# Nanobody variants against formylmethanofuran dehydrogenase subunit C

A cysteine in a loop, just past a short stretch of helix, marks the site addressed here on molybdenum-containing formylmethanofuran dehydrogenase 1 subunit C. The binder is a 119-residue nanobody, and both chains are numbered sequentially, without an antibody numbering scheme. All structures and outcomes here are computed, not measured in an assay.

Target sequence: MAEKKITLNMITCRTIQQGVGMEAGKTSQKYFDACTIMHMHPDDMKRLGVWKNTNVRVTSSAGSVIVKAVETREDLVPGLAHIPMGPWANRIVPAYTFSTGEPCFKGFPVDVEVAANERIMGAVEVLQDACGLLRK

Starting nanobody: ELQLVESGGGLVQAGGSLTVSCAASGFTLSDDTMGWSRQAPGKERELVAAILAGMQTSYADTVKGRFTISRDNAKNTLYLQMNSLKPEDTAMYYCAKLVLEAGRRGMYWGQGTQVTVSG

Here is the predicted structure of the unmutated complex.
């Protein structure tokens, strides 16, 4: 039976994509498509009962974000998930993972649940959502 | 200390163009995600444009195709070119530094520059 919510260890990596991803995603749409995904192991997608290209809600101690579940073919084991570095991943990266000044390969726990009818925020929307209303 | 100083606002007719500027001091603007937010009287602040560290630009749907964010690294200055202005664009425009660092999430902004679109 499909689980309503599963917990995965999520990573995000700047060094893999930061230089290449910026150049490769020149248009807003290419960048959006490249960064609004979560790579999941097929076993974890089966546990959740989610088909490829279905939206999921990913929740950490820092908040939640809607992204598209994408089946990974390699480089992940069950229980490990990856969202490419960008505004969507950054929305949910906990504050304690920034202690070194470089994007961290350390994972952090996220709860993942099906969100098939929820919209993925645009980059400006997710940045606004992530940032509080701070005045100087 | 970090400072963001906006300028270039003014009165412009609907359909017109205007460029606002933001001089940054106390940090290197090109290393961060920067943006322009705006606030009309009685409304919530709205982020309308962002430029990610180095390259990627993104816009709110309400301004897409009309506004262009850019920066000049030599001058440590952020720009917003606003074309095809509408009365609905009337607002105080703030340069924003988006903070996604450990322990803090939020925006820092300056005092703003008023853009008023008539007609």
């Amino acid at each position: 039976m499909a689980e309503k919510k599963i917990t995965l260890n999520m990573i995000t990596c700047r060094t893999i994509q930061q230089g290449v991803g910026m150049e490769a995603g020149k248009t807003s749409q290419k960048y959006f498509d490249a960064c609004t995904i979560m790579h999941m192991h097929p076993d974890d997608m089966k546990r959740l009962g989610v088909w490829k290209n279905t939206n999921v809600r990913v929740t950490s101690s820092a908040g939640s974000v809607i992204v598209k579940a994408v089946e990974t073919r390699e480089d992940l084991v069950p229980g490990l998930a990856h969202i490419p570095m960008g505004p969507w991943a950054n929305r949910i990266v906990p504050a304690y993972t920034f202690s070194t000044g470089e994007p961290c390969f350390k994972g952090f726990p996220v709860d993942v649940e099906v969100a098939a009818n929820e919209r993925i925020m645009g980059a400006v929307e997710v940045l606004q959502d992530a940032c509080g209303l701070l005045r100087k | 200390e970090l400072q963001l100083v906006e300028s270039g606002g003014g009165l412009v007719q609907a359909g017109g163009s205007l460029t606002v500027s933001c001089a940054a001091s106390g940090f290197t603007l090109s290393d961060d995600t920067m943006g322009w937010s705006r606030q009309a009287p009685g409304k919530e602040r709205e982020l309308v444009a962002a430029i990610l560290a180095g390259m990627q630009t993104s816009y709110a749907d309400t301004v897409k195709g009309r506004f262009t964010i850019s920066r000049d690294n030599a001058k440590n200055t952020l720009y917003l070119q606003m074309n095809s202005l509408k009365p609905e664009d009337t607002a105080m425009y703030y340069c924003a530094k988006l903070v996604l660092e450990a322990g803090r999430r939020g925006m820092y902004w300056g005092q703003g520059t008023q853009v008023t679109v008539s007609g």

Each variant is made from the best design so far, called the template, and compared with it. Mutations always refer to the binder.

1. Does Arg104Ile reduce the binder's predicted affinity for the target? Arg104, in CDR3, rests against target Leu134. Yes, computed affinity seems to decrease, and the template stays. The variant cannot be placed reliably, so its contacts do not explain why a hydrophobic replacement fares worse beside a leucine.

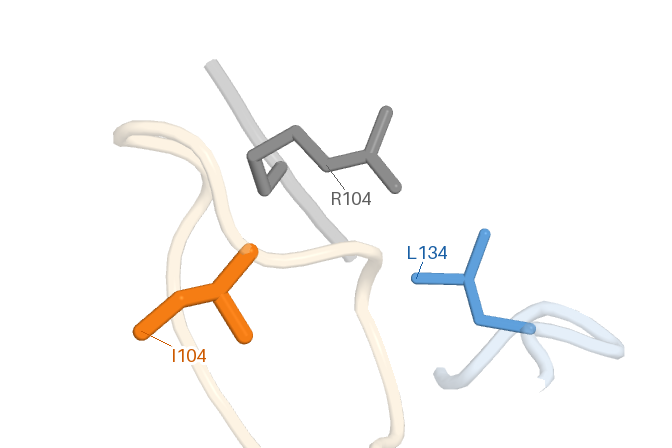
Arg104Ile beside target Leu134, laid onto the template's pose, with the old side chain gray, the new one orange and the target blue. Throughout, dashed lines are the polar contacts of just the one model drawn; the text counts only contacts that most of the models share.

2. Would the Leu52Tyr + Ala102Ser variant be expected to bind less well than the template? Leu52 in CDR2 lies against target Tyr31 and Pro87, and Ala102 in CDR3 meets target Phe98. Yes, it is predicted to bind less well. No dependable pose emerges. Both mutations bring hydroxyl groups to largely nonpolar contacts, and either could be responsible.

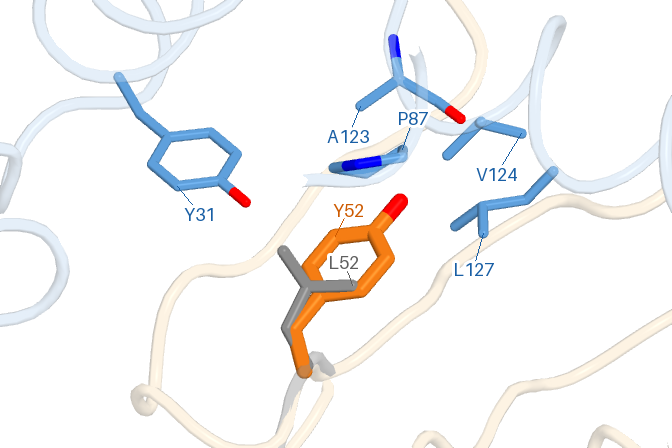
Leu52Tyr, laid onto the template's pose, near target Tyr31, Pro87 and Val124.

3. True or false: Ser58Gly would boost the binder's predicted affinity? Ser58 in CDR2 only grazes target Ser28, Ala123 and Val124. True, computed affinity goes up, and Gly58 enters the template. The glycine keeps just a faint contact with target Val124, so new contacts do not explain the gain. Removing the side chain may let neighboring residues settle more comfortably.

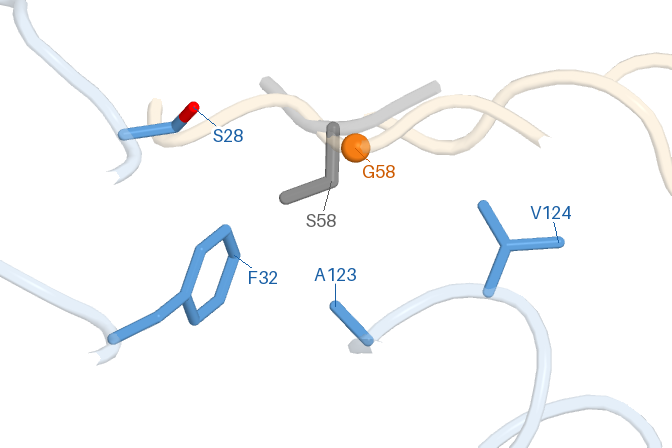
Ser58Gly with target Ser28, Phe32, Ala123 and Val124.

4. With Arg105Gln, is modelled binding tightened or loosened? Arg105 in CDR3 hydrogen-bonds to the backbone of target Asn90 and Arg91, and leans on target Ala130 and Arg91 despite the latter's like charge. Greatly loosened, by the look of the prediction. The variant has no trustworthy placement. Glutamine probably lacks the reach and the spread of hydrogen-bond donors that arginine offers to backbone carbonyls.

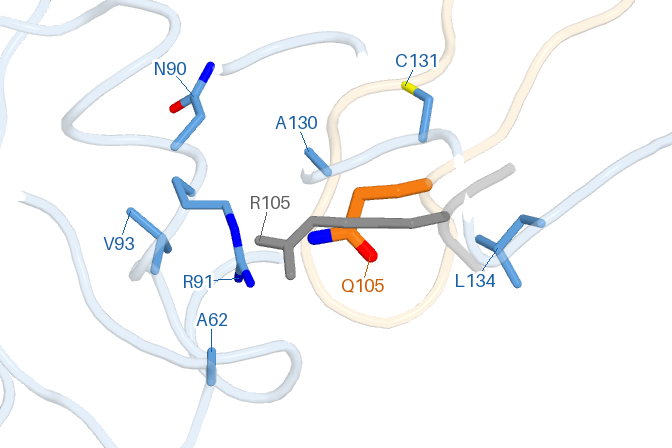
Arg105Gln with target Asn90, Arg91, Val93 and Ala130.

5. Does Leu98Met reduce predicted affinity? Leu98 in CDR3 nestles against target Leu127 and Cys131. Yes, computed affinity seems to decrease sharply, and the binder's position becomes uncertain. Methionine is also hydrophobic, which suggests that this patch favors the compact, branched shape of leucine.

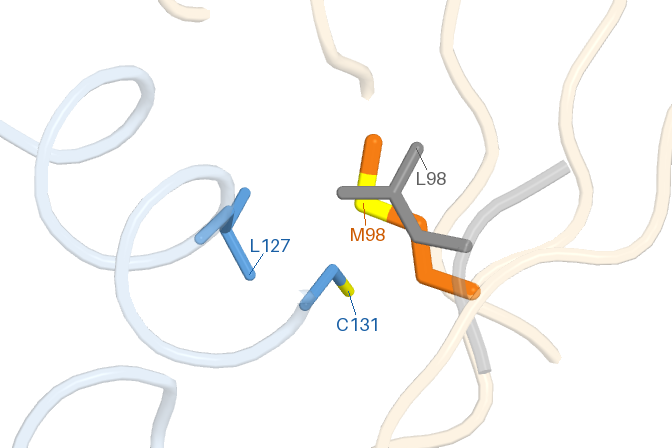
Leu98Met with target Leu127 and Cys131.

6. Would the Gly106Asn variant be expected to bind less well than the template? Gly106 in CDR3 just brushes target Cys131. Yes, far less well in the prediction. There is no reliable pose to inspect, but the loop may need glycine's small size or backbone freedom here.

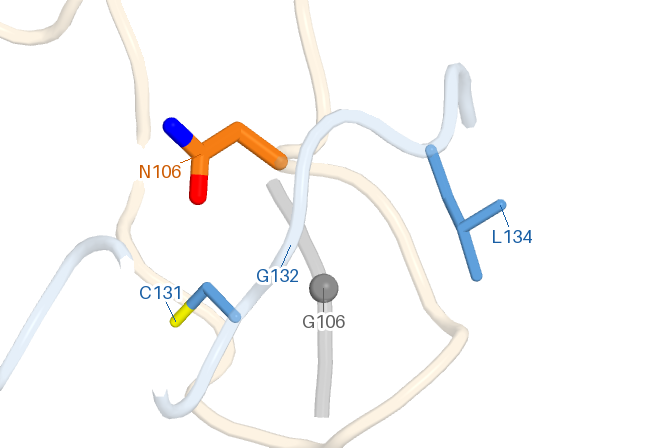
Gly106Asn, laid onto the template's pose, near target Cys131, Gly132 and Leu134.

7. True or false: Leu98Phe + Arg105Gln would boost predicted affinity? Leu98 touches target Leu127 and Cys131, while Arg105 bonds to the target backbone at Asn90 and Arg91. False; computed affinity goes down steeply, and no clear binding mode remains. Arg105Gln alone already causes a large drop, so this pair says little about phenylalanine at binder position 98.

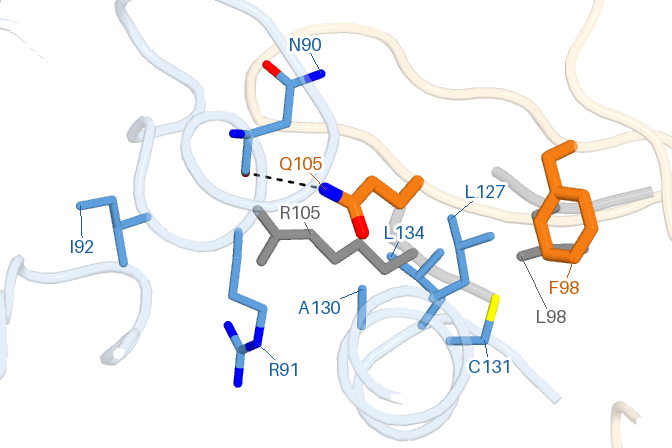
Leu98Phe + Arg105Gln with target Asn90, Arg91, Leu127 and Cys131.

8. With Met55Asp + Gln56Val, is modelled binding tightened or loosened? In CDR2, Met55 has no lasting contact with the target, and Gln56 lies against target Tyr31. Tightened, by the look of the prediction, and both mutations join the template. Asp55 likewise has no steady partner, while Val56 meets target Ser28 as well as Tyr31. In CDR3, Leu100 gains contacts with target Pro87, Asn90 and Ala130, while Leu98 loses target Cys131 and Ala102 loses target Pro94 and Ala95. Valine plausibly suits the aromatic surface, but neither mutation is tested alone.

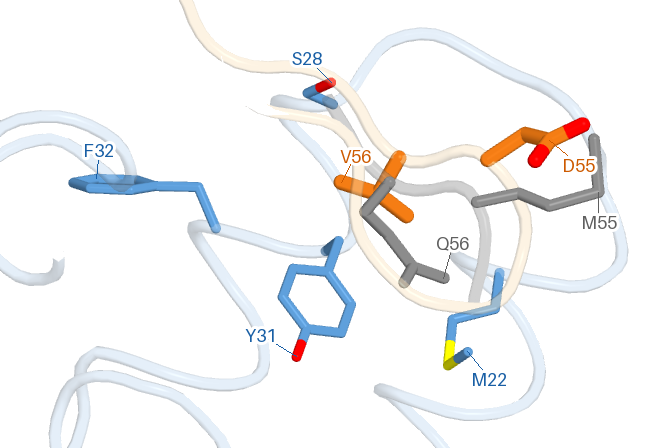
Met55Asp + Gln56Val with target Met22, Ser28, Tyr31 and Phe32.

9. Does Ala102Pro reduce predicted affinity? In this template, Ala102 only skims target Thr97. No, computed affinity seems to increase, and Pro102 is carried forward. The proline sits against target Val93. Binder Val56 gains target Phe32, and binder Leu98 and Leu100 both reach target Cys131. In exchange, binder Thr33, Leu52 and Leu100 lose contact with target Leu127, Tyr31 and Pro87, respectively. The ring may stiffen CDR3 in a useful shape while adding a nonpolar contact.

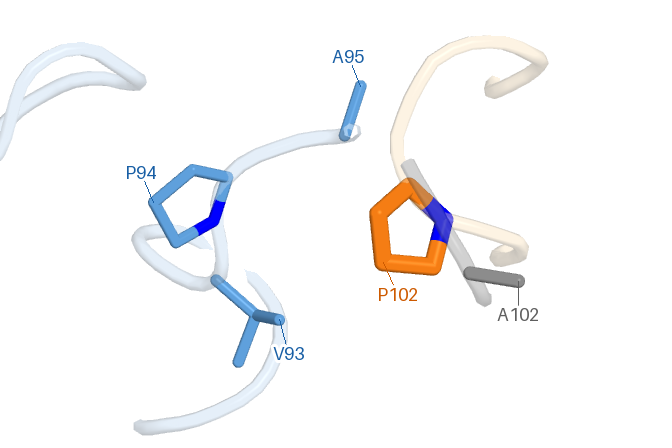
Ala102Pro near target Val93, Pro94 and Ala95, with the earlier binder laid onto the variant's pose.

10. Would Gly106Asn, made in the current template, be expected to bind less well? Gly106 still makes only light contact with target Cys131. Yes, it is predicted to bind less well, so glycine stays. Asn106 lies against target Leu134. Binder Val56 trades target Ser28 and Phe32 for Met22, binder Leu52 regains target Tyr31, and binder Leu100 loses target Cys131. As in variant 6, a side chain here may disturb how the loop sits.

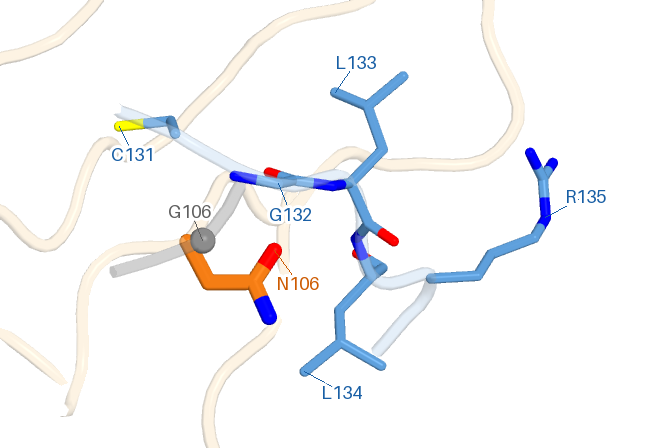
Gly106Asn with the target stretch from Cys131 to Arg135.

11. True or false: Met107Val + Tyr108Trp would boost predicted affinity? At the end of CDR3, Met107 contacts target Cys131 and Tyr108 contacts target Lys136. False; computed affinity falls a long way. Val107 still meets target Cys131, but Trp108 finds no steady partner. Among other shifts, binder Leu100 loses its backbone hydrogen bond to target Asn90 and its contact with target Cys131. The pair may reshape CDR3, though their effects cannot be separated.

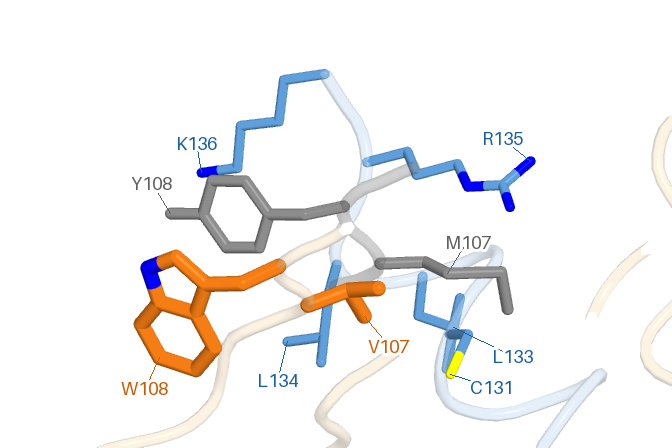
Met107Val + Tyr108Trp with target Cys131, Leu134 and Lys136.

12. With Leu52Tyr + Arg104Asn, is modelled binding tightened or loosened? Leu52 touches target Pro87, and Arg104 now has no persistent target contact. Much loosened, the prediction suggests, and the pose is unresolved. Both variants containing Tyr52 fare worse, perhaps through crowding. However, replacing Arg104 alone also hurts in variant 1, so either mutation could contribute.

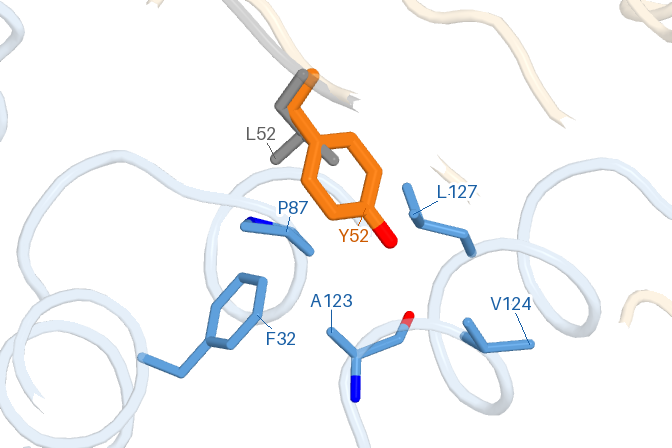
Leu52Tyr, laid onto the template's pose, near target Phe32, Pro87 and Leu127.

13. Does Arg105Tyr reduce predicted affinity? Arg105 now hydrogen-bonds to the backbone of target Asn90 and Val93, bonds to the Asn90 side chain, and touches target Ala130. Yes, computed affinity seems to decrease greatly. Tyr105 keeps a bond to the target's Asn90 backbone and lies against target Asn90, Arg91, Ala130 and Leu134, but the other hydrogen bonds vanish. Extra packing apparently cannot replace arginine's polar network.

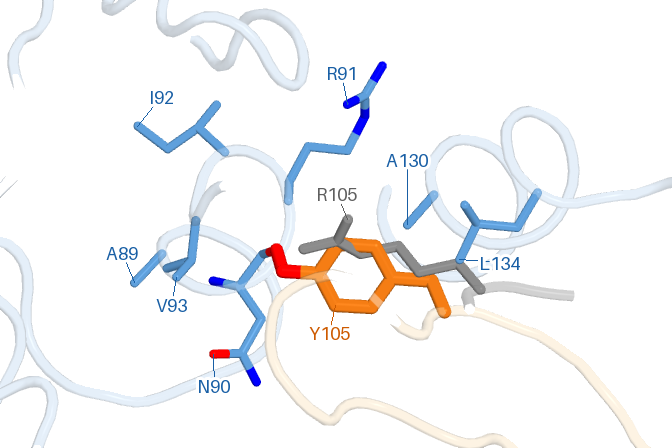
Arg105Tyr with target Asn90, Arg91, Val93, Ala130 and Leu134.

14. Would the Val56Leu + Arg105Ala variant be expected to bind less well than the template? Val56 fits against target Ser28, Tyr31 and Phe32, and Arg105 bonds to target Asn90 and Val93. Yes, it is predicted to bind far less well, with no credible pose. Alanine cannot form arginine's side-chain hydrogen bonds, which could be enough to explain the drop, but the share due to Leu56 is unknown.

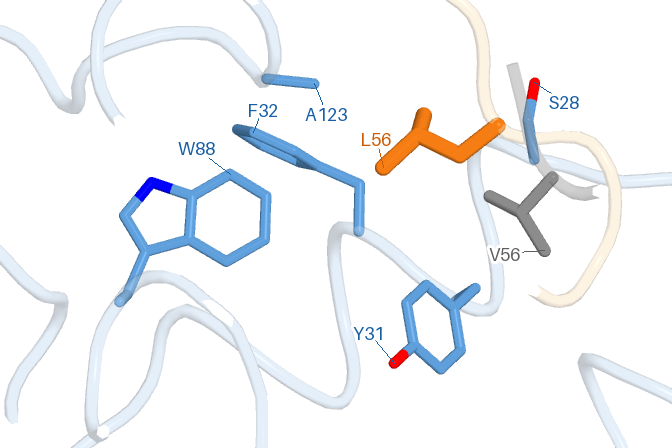
Val56Leu with target Ser28, Tyr31 and Phe32.

15. True or false: Val56Phe + Pro102Asn would boost predicted affinity? Val56 contacts target Ser28, Tyr31 and Phe32, and Pro102 contacts target Val93. False; computed affinity goes down. The binder shifts, placing Phe56 against target Met22 and Tyr31, and Asn102 against target Phe98. Binder Leu100 gains target Asn90 and Ala130, but binder Leu98 and Leu100 leave target Cys131, and binder Arg105 loses its bond to the target's Asn90 backbone. Added bulk, a more flexible CDR3, or both may cause the shift.

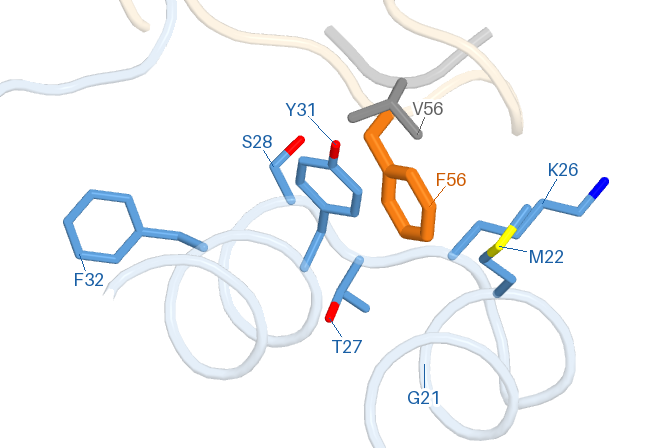
Val56Phe with target Met22, Ser28, Tyr31 and Phe32.

16. With Arg105Lys, is modelled binding tightened or loosened? Arg105 bonds to target Asn90 and Val93 and rests on target Ala130. Greatly loosened, by the look of the prediction. Lys105 makes only glancing contact with these residues and their neighbors, and binder Val56 loses target Phe32. Lysine keeps the positive charge, so the shape and hydrogen bonding of arginine's guanidinium group are probably what matter.

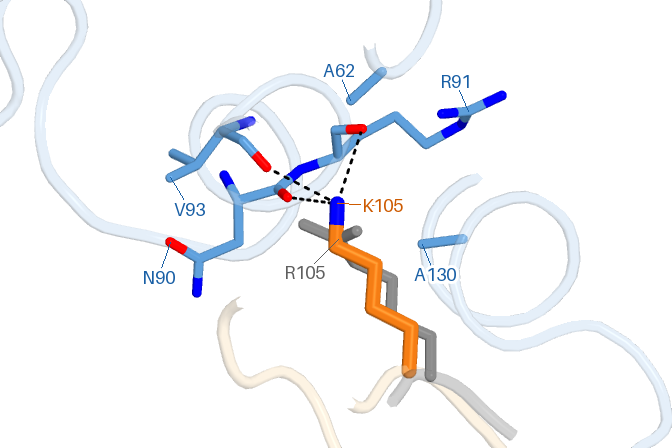
Arg105Lys with target Ala62, Asn90, Arg91, Val93 and Ala130.

The best design overall is variant 9, which carries Met55Asp + Gln56Val + Ser58Gly + Ala102Pro. It is predicted to bind far better than the starting nanobody, although its modelled interface is only moderately certain.

Final nanobody: ELQLVESGGGLVQAGGSLTVSCAASGFTLSDDTMGWSRQAPGKERELVAAILAGDVTGYADTVKGRFTISRDNAKNTLYLQMNSLKPEDTAMYYCAKLVLEPGRRGMYWGQGTQVTVSG

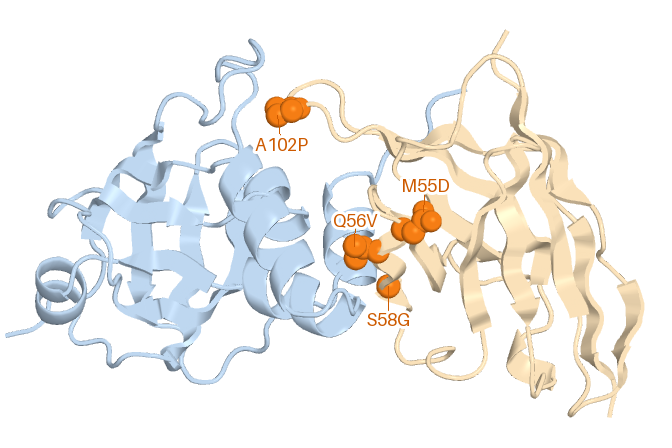
The whole final complex, with the target pale blue, the binder pale orange and the side chains that differ from the start as orange spheres.

Against this target, the predictions most consistently favor arginine at binder position 105, hydrogen-bonding to target Asn90 and Val93. Nearby, they favor a nonpolar CDR3 surface, with Leu98 and Leu100 against target Leu127 and Cys131, and Met107 against the same cysteine. Proline at 102 and glycine at 106 probably help shape that loop. Binder Tyr108 and Trp109 meet target Lys136 and Leu134, respectively, and framework Arg45 and Leu47 contact target Gln128, though none of these is tested alone.

In CDR2, the predictions favor modest side chains: leucine at 52 against target Pro87, glycine at 58, and valine at 56 (introduced together with Asp55) against target Ser28, Tyr31 and Phe32. They argue against replacing binder Arg105, even with lysine, and against methionine at 98, isoleucine at 104 or asparagine at 106. Aromatic residues at 52 or 56, and Met107Val + Tyr108Trp, also look unfavorable, but that evidence comes only from paired mutations.